# An antibody Fv against a staphylococcal SH3 domain-containing protein

The target is an SH3 domain-containing protein from Staphylococcus: MQVWKEGPFRIKGNEAGKLQPGTTINYDEVMLQDGHVWVGYDSFEGERLYLPVREWNGVAPPNHGVGYL

The starting Fv, numbered sequentially along each chain: VH: QVQLVQSGAEVKKPGASVKVSCKASGYTSTGDSIHWVRQAPGQGLEWIGKINPFSDGTHFNQKFEDRATLTVDRSTSTVYMELSSLRSEDTAVYYCAKYTISFRVYWGQGTTVTVSS VL: DIQMTQSPSSLSASVGDRVTITCRTSGNIYNRLAWYQQKPGKAPKLLIYNANNLQDAVPSRFSGSGSGTDYTLTISSLQPEDFATYYCQHVRTTLSTFGGGTKVEIK

The predicted pose of the binder on its target:
Amino acid sequence: MQVWKEGPFRIKGNEAGKLQPGTTINYDEVMLQDGHVWVGYDSFEGERLYLPVREWNGVAPPNHGVGYL
Amino acid sequence: QVQLVQSGAEVKKPGASVKVSCKASGYTSTGDSIHWVRQAPGQGLEWIGKINPFSDGTHFNQKFEDRATLTVDRSTSTVYMELSSLRSEDTAVYYCAKYTISFRVYWGQGTTVTVSS
Amino acid sequence: DIQMTQSPSSLSASVGDRVTITCRTSGNIYNRLAWYQQKPGKAPKLLIYNANNLQDAVPSRFSGSGSGTDYTLTISSLQPEDFATYYCQHVRTTLSTFGGGTKVEIK
């Protein structure tokens, strides 16, 4: 799954890489942007990263949680 | 698979410099970084610094800031750590390690640097 | 800068023992803490990241806990392959620091 820096936006040049399967993240921010639900979390090194997790379906996930990929 | 292969052992005199290479498969993720860590005989791990091989951004442990240099050759996927003004206290195994955005750490095999008169 | 104090510096234990290792920090590190295992002549191996997330293929007898300035690695039932040196590491964007290490020896 592609992760982004600098906000919940698919901006060319802001790609930070793709998460490998089996990765656990601890997210603490949920955002709606461009019809998608995004989560925000801190990278291993403490940089802020953003991950689009699904299309918006009318129900928000909890504001914090654990993502298993 | 991610592999990090380091250059071979070095023997240096005090006052010299050493340059250790770390060749890694895959420098395509902009969020990954290469860290350098050393371990003197019988001692603990000591963080030297890191480089993002995509941006060339570097950060150093203050202890090494005036003697350590990190560079990257993207054409060969190789990161270099240079330590100048060597002392006997710099005798150690030097590791490179790739810290990934997937919370994984891949270590090189280590490079023994011996500084002796 | 954040100072990392790891304790004890060494311990002796028997197979089956519960082992607890602590890492204390000079300031809040917000769970940005990793635990490593290292055997002689080998590179370190990541066990736990973000204080309590177990890395893939690491046995479930390893666990991490703590917050703020106090962090703990626990081995619930020590196995023969667990005799090693363990390190905590604080990791952030501009700086990283290792704890002094804890050598776990056979009793």

Every structure and binding outcome here is a computational prediction, with nothing measured.

## Around target Phe44 and Glu45

The first mutant changes heavy Ser33 to Val, light Tyr49 to Trp and light Asp56 to Val. Ser33 hydrogen-bonds to target Glu45, Tyr49 bonds to the target's Thr24 backbone and rests against its Phe44, and Asp56 grazes target Pro21 and Gly22. Predicted binding is diminished relative to the parent, the best design so far. Val33 lies against target Glu45, Trp49 against target Asn26 and Phe44, and Val56 makes no stable contact. Packing probably fails to repay two lost hydrogen bonds.

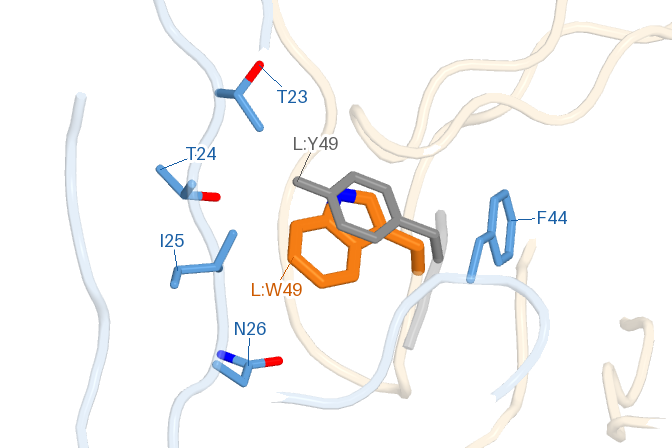
Light Tyr49 to Trp near target Thr24, Asn26 and Phe44, with the old side chain gray, the new one orange and target residues blue. These views use one predicted model apiece and draw its polar contacts as dashes; only those that persist from model to model count as bonds in the text.

Next come heavy Phe103 to His and heavy Arg104 to Lys. The phenyl ring contacts target Tyr41, Ser43 and Phe44, while the arginine bonds to target Gln20 and the Pro21 backbone. The pair makes the predicted interaction much weaker, and no reliable complex emerges. Disturbing two adjacent CDR-H3 contacts at once may be too much.

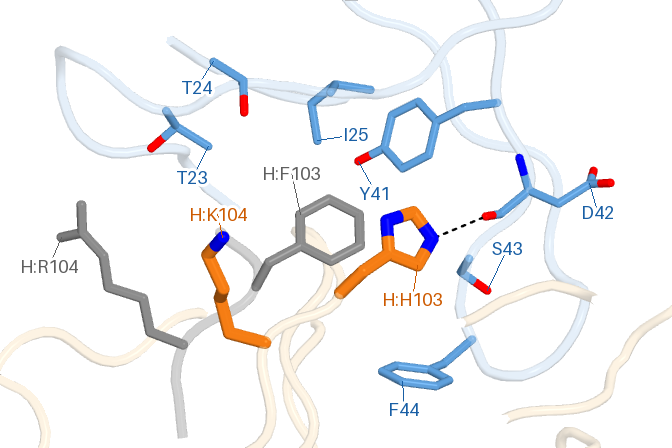
Heavy Phe103 to His and Arg104 to Lys near target Thr23 to Ile25 and Tyr41 to Phe44.

Light Ala34 to Val alters a contact with target Phe44, and comes with light Leu95 to Ser, which has no lasting target contact. Modelled binding is impaired. Val34 still meets target Phe44 and light Arg32 gains target Gly46, but light Leu46 and Val91 lose Phe44, and light Thr93 loses target Glu47. Either replacement could have shifted the ring's pocket.

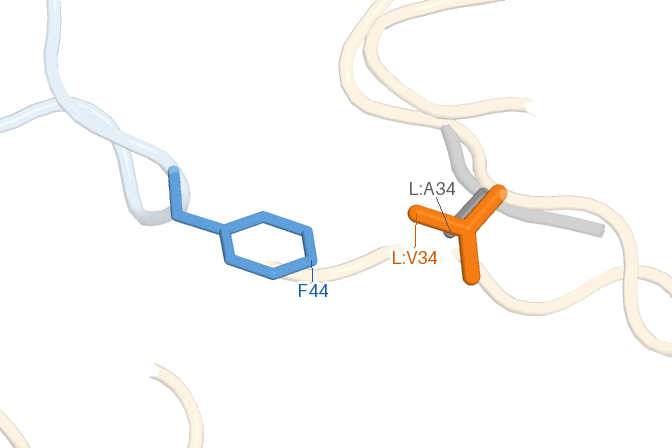
Light Ala34 to Val beside target Phe44.

## CDR-H1 and CDR-H3 along the target strands

Heavy Ser29 to Glu is paired with light Arg92 to Tyr. The serine brushes target Ala16 to Lys18, and the arginine brushes target Glu45. Predicted affinity falls. The binding mode is uncertain, and such faint original contacts do not explain the loss.

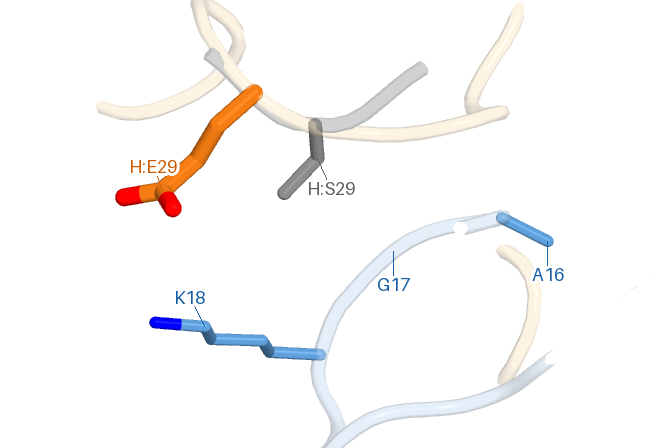
Heavy Ser29 to Glu near target Ala16, Gly17 and Lys18.

The same peripheral sites take heavy Ser29 to Asp and light Arg92 to Thr, along with heavy Phe103 to His against target Tyr41, Ser43 and Phe44. This mutant is predicted to bind about as well as the parent, which stays. His103 keeps the ring's contacts and bonds to the target Asp42 backbone, Asp29 meets target Leu19, and Thr92 remains marginal. Heavy Ile101 gains target Val3 and Tyr41 but leaves Lys18, while heavy Thr30 and Gly31 lose their bonds to target backbone. Gains and losses seem to cancel.

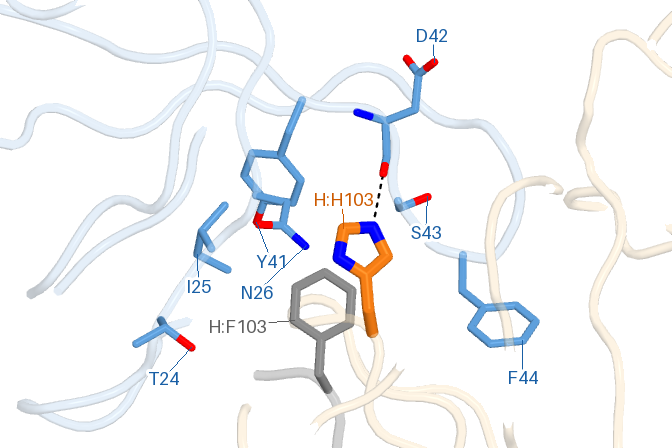
Heavy Phe103 to His among target Asn26, Tyr41, Asp42 and Phe44.

Heavy Gly31 to Leu comes with light Tyr49 to Leu and light Arg92 to Asn. The glycine pairs backbone to backbone with target Ala16, the tyrosine engages target Thr24 and Phe44, and the arginine skims target Glu45. The set is computed to be strongly destabilizing for binding, with no dependable docking. Leucine may crowd the backbone pairing at 31, and it cannot supply the hydroxyl at 49.

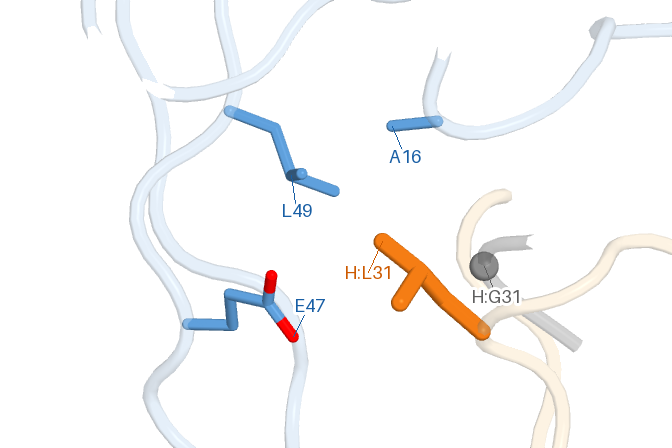
Heavy Gly31 to Leu near target Ala16, Glu47 and Leu49.

Here heavy Ser29 to Asp, heavy Ser102 to Met and light Asp56 to Gln are examined. Only Ser102 is firmly engaged, resting on target Gln20 and bonding to its backbone. Predicted binding is greatly diminished, and the Fv finds no clear position. Methionine, bulkier and lacking a hydroxyl, is the likeliest cause, though it is not tested alone.

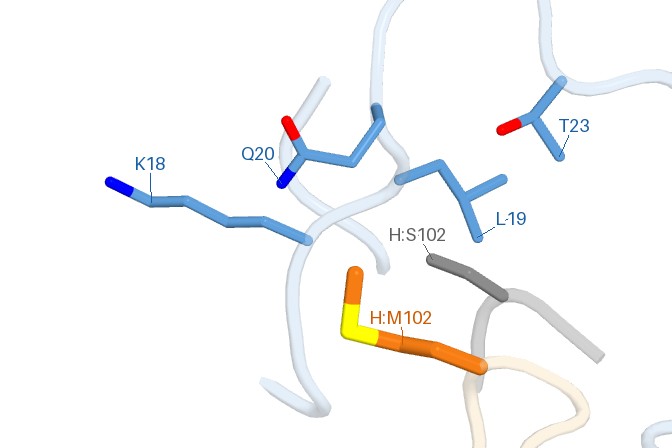
Heavy Ser102 to Met near target Lys18, Leu19, Gln20 and Thr23.

Heavy Phe103 to His is now combined with light Ala34 to Val. Both old side chains touch target Phe44, and Phe103 also meets target Tyr41 and Ser43. The predicted interaction becomes much stronger, and this mutant becomes the parent.

Val34 stays on target Phe44, while His103 settles against target Ile25, Asn26 and Tyr41 and bonds to the backbones of Asn26 and Asp42. Imidazole can pack and hydrogen-bond together, which a phenyl ring cannot. Heavy Tyr27 gains target Leu19 and Gln20, and heavy Ser29 bonds to the target Lys18 backbone, as heavy Thr30, Gly31 and Ser102 give up their earlier bonds. Neither replacement brought a gain with other partners, so they may cooperate, with histidine moving off the target ring that valine contacts.

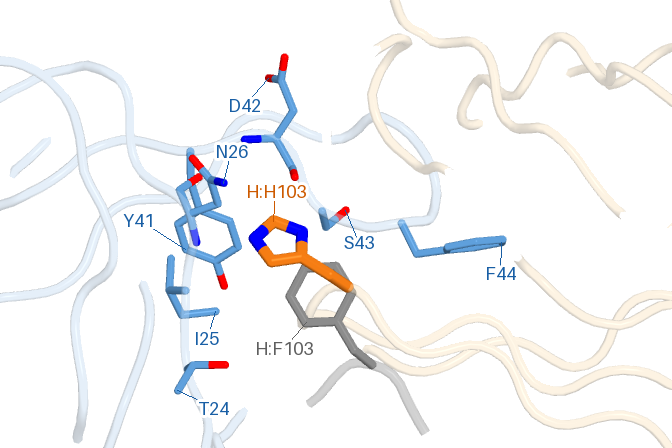
Heavy Phe103 to His with target Ile25, Asn26, Tyr41 and Asp42.

Heavy His103 to Lys replaces that bonded ring, alongside light Asp56 to Glu, now clear of the target, and light Arg92 to Ile, at the fringe of target Glu45. Modelled binding is badly impaired, with no convincing complex. A flexible, charged chain probably cannot reproduce the imidazole's packing and bonding geometry.

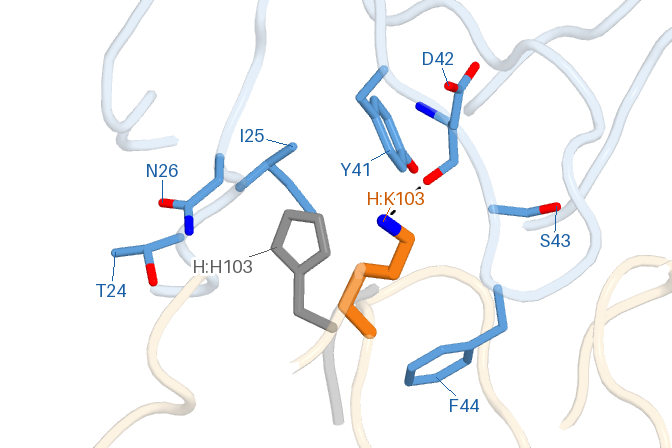
Heavy His103 to Lys near target Ile25, Asn26, Tyr41 and Asp42.

Heavy Gly31 to Arg is tried with light Asp56 to Gly. Gly31 now only grazes target Ala16 and Gly17, and Asp56 has no stable partner. Predicted affinity drops sharply and the placement is unresolved. As with leucine, there may be no room for a side chain at 31.

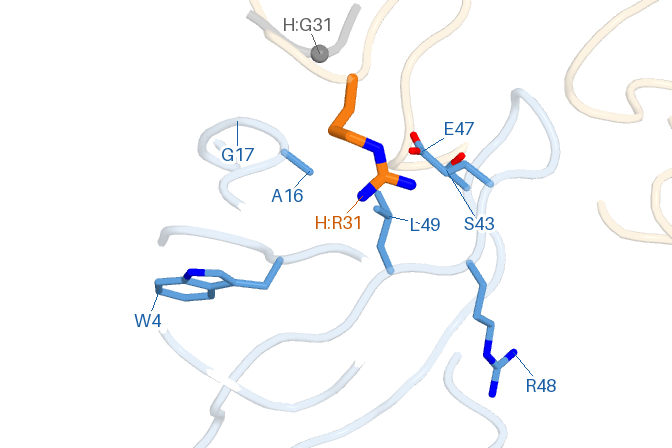
Heavy Gly31 to Arg, overlaid on the parent's pose, near target Ala16, Gly17, Glu47 and Leu49.

## The rim, from target Lys18 to Gly46

Heavy Gly31 to Ala, beside target Ala16 and Gly17, joins light Arg32 to Asn and light Asp56 to Glu. Arg32 forms a salt bridge with target Asp42 and both bonds to and rests on target Gly46, while Asp56 is unengaged. This mutant is predicted to be by far the weaker binder, and its orientation is unclear. Asparagine lacks arginine's reach and charge, but even a methyl at 31 could contribute.

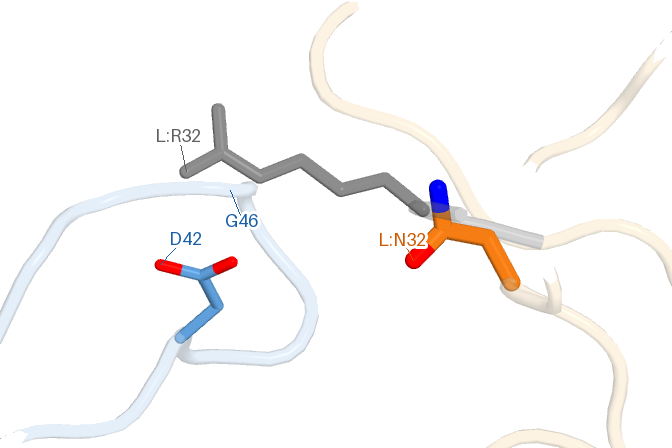
Light Arg32 to Asn near target Asp42 and Gly46.

The next mutant carries heavy Ser29 to Asp, heavy His35 to Asn and light Arg92 to Thr. Ser29 bonds to the target Lys18 backbone, and the other two just reach target Glu45. The combination is computed to stabilize binding, and it becomes the parent.

Asp29 lies against target Lys18, where its charge plausibly helps, although no salt bridge is seen. Asn35 and Thr92 stay marginal. Light Tyr49 gains a hydrogen bond to target Asn26, and light Asn50 one to the target Ser43 backbone. Heavy Tyr27 leaves target Leu19, and light Arg32 loses its salt bridge, so that ion pair appears dispensable here. No single replacement can take the credit.

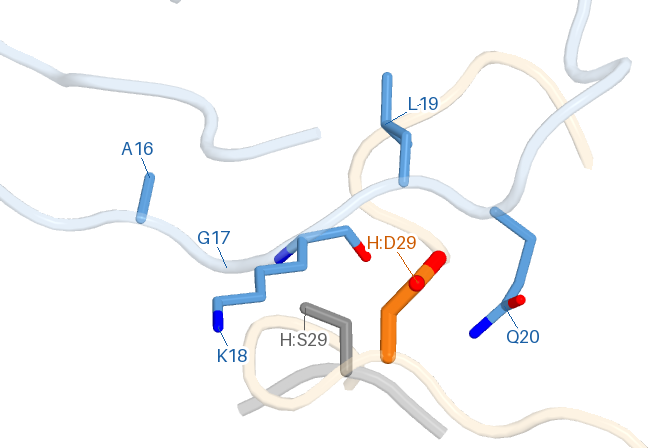
Heavy Ser29 to Asp beside target Ala16 to Gln20.

Light Tyr30 to Asn and light Asn52 to Lys change residues with no persistent target contact. Predicted binding is essentially unaffected, and the parent is kept. Neither new side chain engages the target, which probably explains the tolerance.

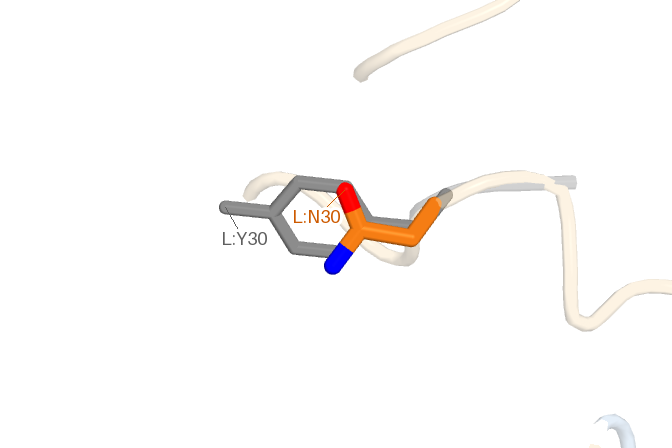
Light Tyr30 to Asn, with no target residue close enough to draw.

Heavy Asp29 to Tyr, heavy Asn35 to Asp and light Arg32 to Lys come together. Asp29 rests on target Lys18, Asn35 skims target Glu45, and Arg32 skims target Glu45 and Gly46. The predicted interaction is much weaker, without a trustworthy pose. Removing an acid beside the target's lysine and adding one beside its glutamate could both hurt.

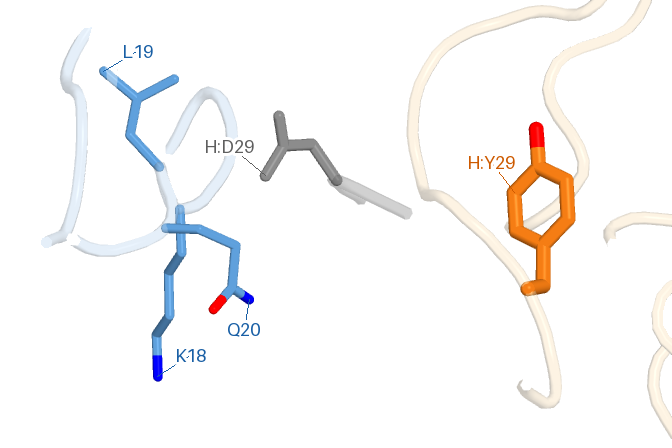
Heavy Asp29 to Tyr, overlaid on the parent's pose, near target Lys18, Leu19 and Gln20.

## The heavy-chain loops and their surroundings

Heavy Ile101 to Tyr and heavy His103 to Phe accompany light Asn50 to His. Ile101 contacts target Val3, Gly17, Leu19 and Leu49, with a backbone bond to Tyr41. His103 bonds to the target's Asn26 and Asp42 backbones, and Asn50 to its Ser43 backbone. Modelled binding is severely impaired.

Tyr101 trades target Val3 and Leu19 for Ala16 and Ser43. Phe103 returns to target Tyr41, Ser43 and Phe44 without the histidine's bonds, and heavy Ser102 loses its backbone pairing with target Phe44. His50 adds contacts with target Asp42 and Phe44, and heavy Asn35 and light Thr93 gain bonds to target Glu45. These gains apparently cannot offset an unseated CDR-H3.

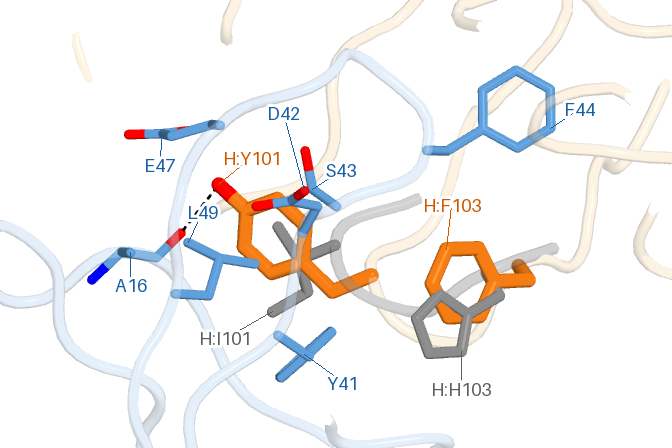
Heavy Ile101 to Tyr and His103 to Phe near target Ala16, Tyr41, Phe44 and Leu49.

Heavy Ser55 to Asp and Gly57 to Glu, both unengaged sites, are combined with heavy Arg104 to Lys, which now only brushes target Phe44. Predicted affinity is about level, so the parent stands. The acids find no partner and Lys104 remains peripheral. Lysine may be tolerated now because the arginine no longer holds target Gln20 and Pro21.

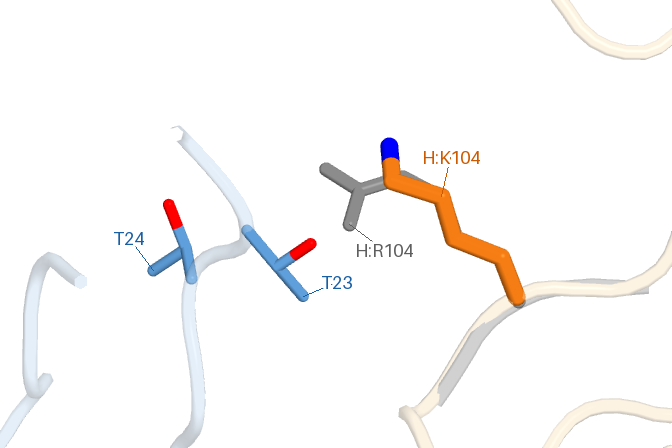
Heavy Arg104 to Lys near target Thr23 and Thr24.

Heavy Asp29 to Thr and heavy Asn35 to Thr alter the contact with target Lys18 and the faint one with target Glu45. This mutant is expected to be much the weaker binder, and no secure complex forms. Serine was workable at 29, so lost charge seems an incomplete explanation. Threonine's branching may fit poorly at either site.

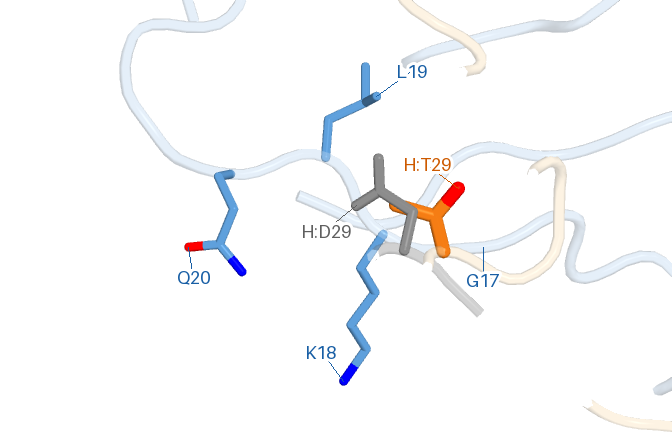
Heavy Asp29 to Thr, overlaid on the parent's pose, near target Gly17 to Gln20.

## What the target asks of a binder

The best design carries heavy Ser29 to Asp, His35 to Asn and Phe103 to His, with light Ala34 to Val and Arg92 to Thr. It is predicted to bind far better than the start, with a confidently modelled interface.

Its sequence: VH: QVQLVQSGAEVKKPGASVKVSCKASGYTDTGDSINWVRQAPGQGLEWIGKINPFSDGTHFNQKFEDRATLTVDRSTSTVYMELSSLRSEDTAVYYCAKYTISHRVYWGQGTTVTVSS VL: DIQMTQSPSSLSASVGDRVTITCRTSGNIYNRLVWYQQKPGKAPKLLIYNANNLQDAVPSRFSGSGSGTDYTLTISSLQPEDFATYYCQHVTTTLSTFGGGTKVEIK

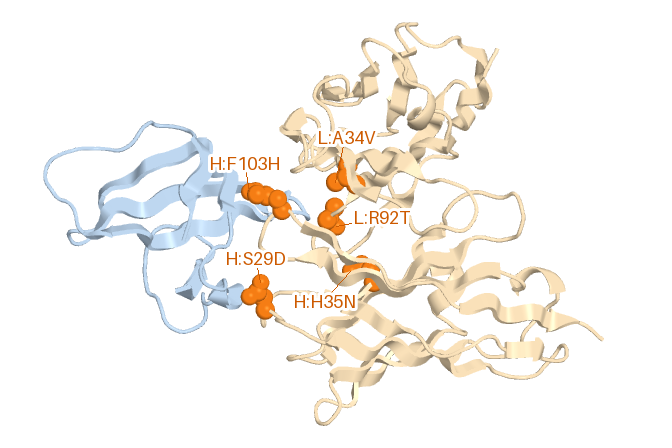
The final complex, with the target pale blue, the binder pale orange and side chains that differ from the start as orange spheres.

The predictions favor a hydrophobic pocket around target Phe44, built from heavy Tyr99 and Val105 and light Val34, Leu46 and Val91. Target Glu45 takes polar partners, the hydroxyl of heavy Ser33 and the charge of heavy Lys50. In CDR-H3, they favor aliphatic Ile101 against target Val3, Leu19 and Leu49, small Ser102, and a hydrogen-bonding His103 between target Asn26 and Asp42, paired with light Val34. At the edges, heavy Tyr27 and Asp29 cover target Gln20 and Lys18, while light Tyr49 and Asn50 bond to target Asn26 and Ser43.

The predictions disfavor any tested side chain in place of heavy Gly31, bulk at heavy 101 or 102, Asp or Thr at heavy 35, and loss of the light Tyr49 hydroxyl. Every mutant changing light Arg32 or Asp56 also fares worse, though Asp56 hardly contacts the target. All these replacements came in groups, so the individual warnings are inferences. Light 30 and 52 and heavy 55 and 57 tolerate the changes tried, without predicted gain.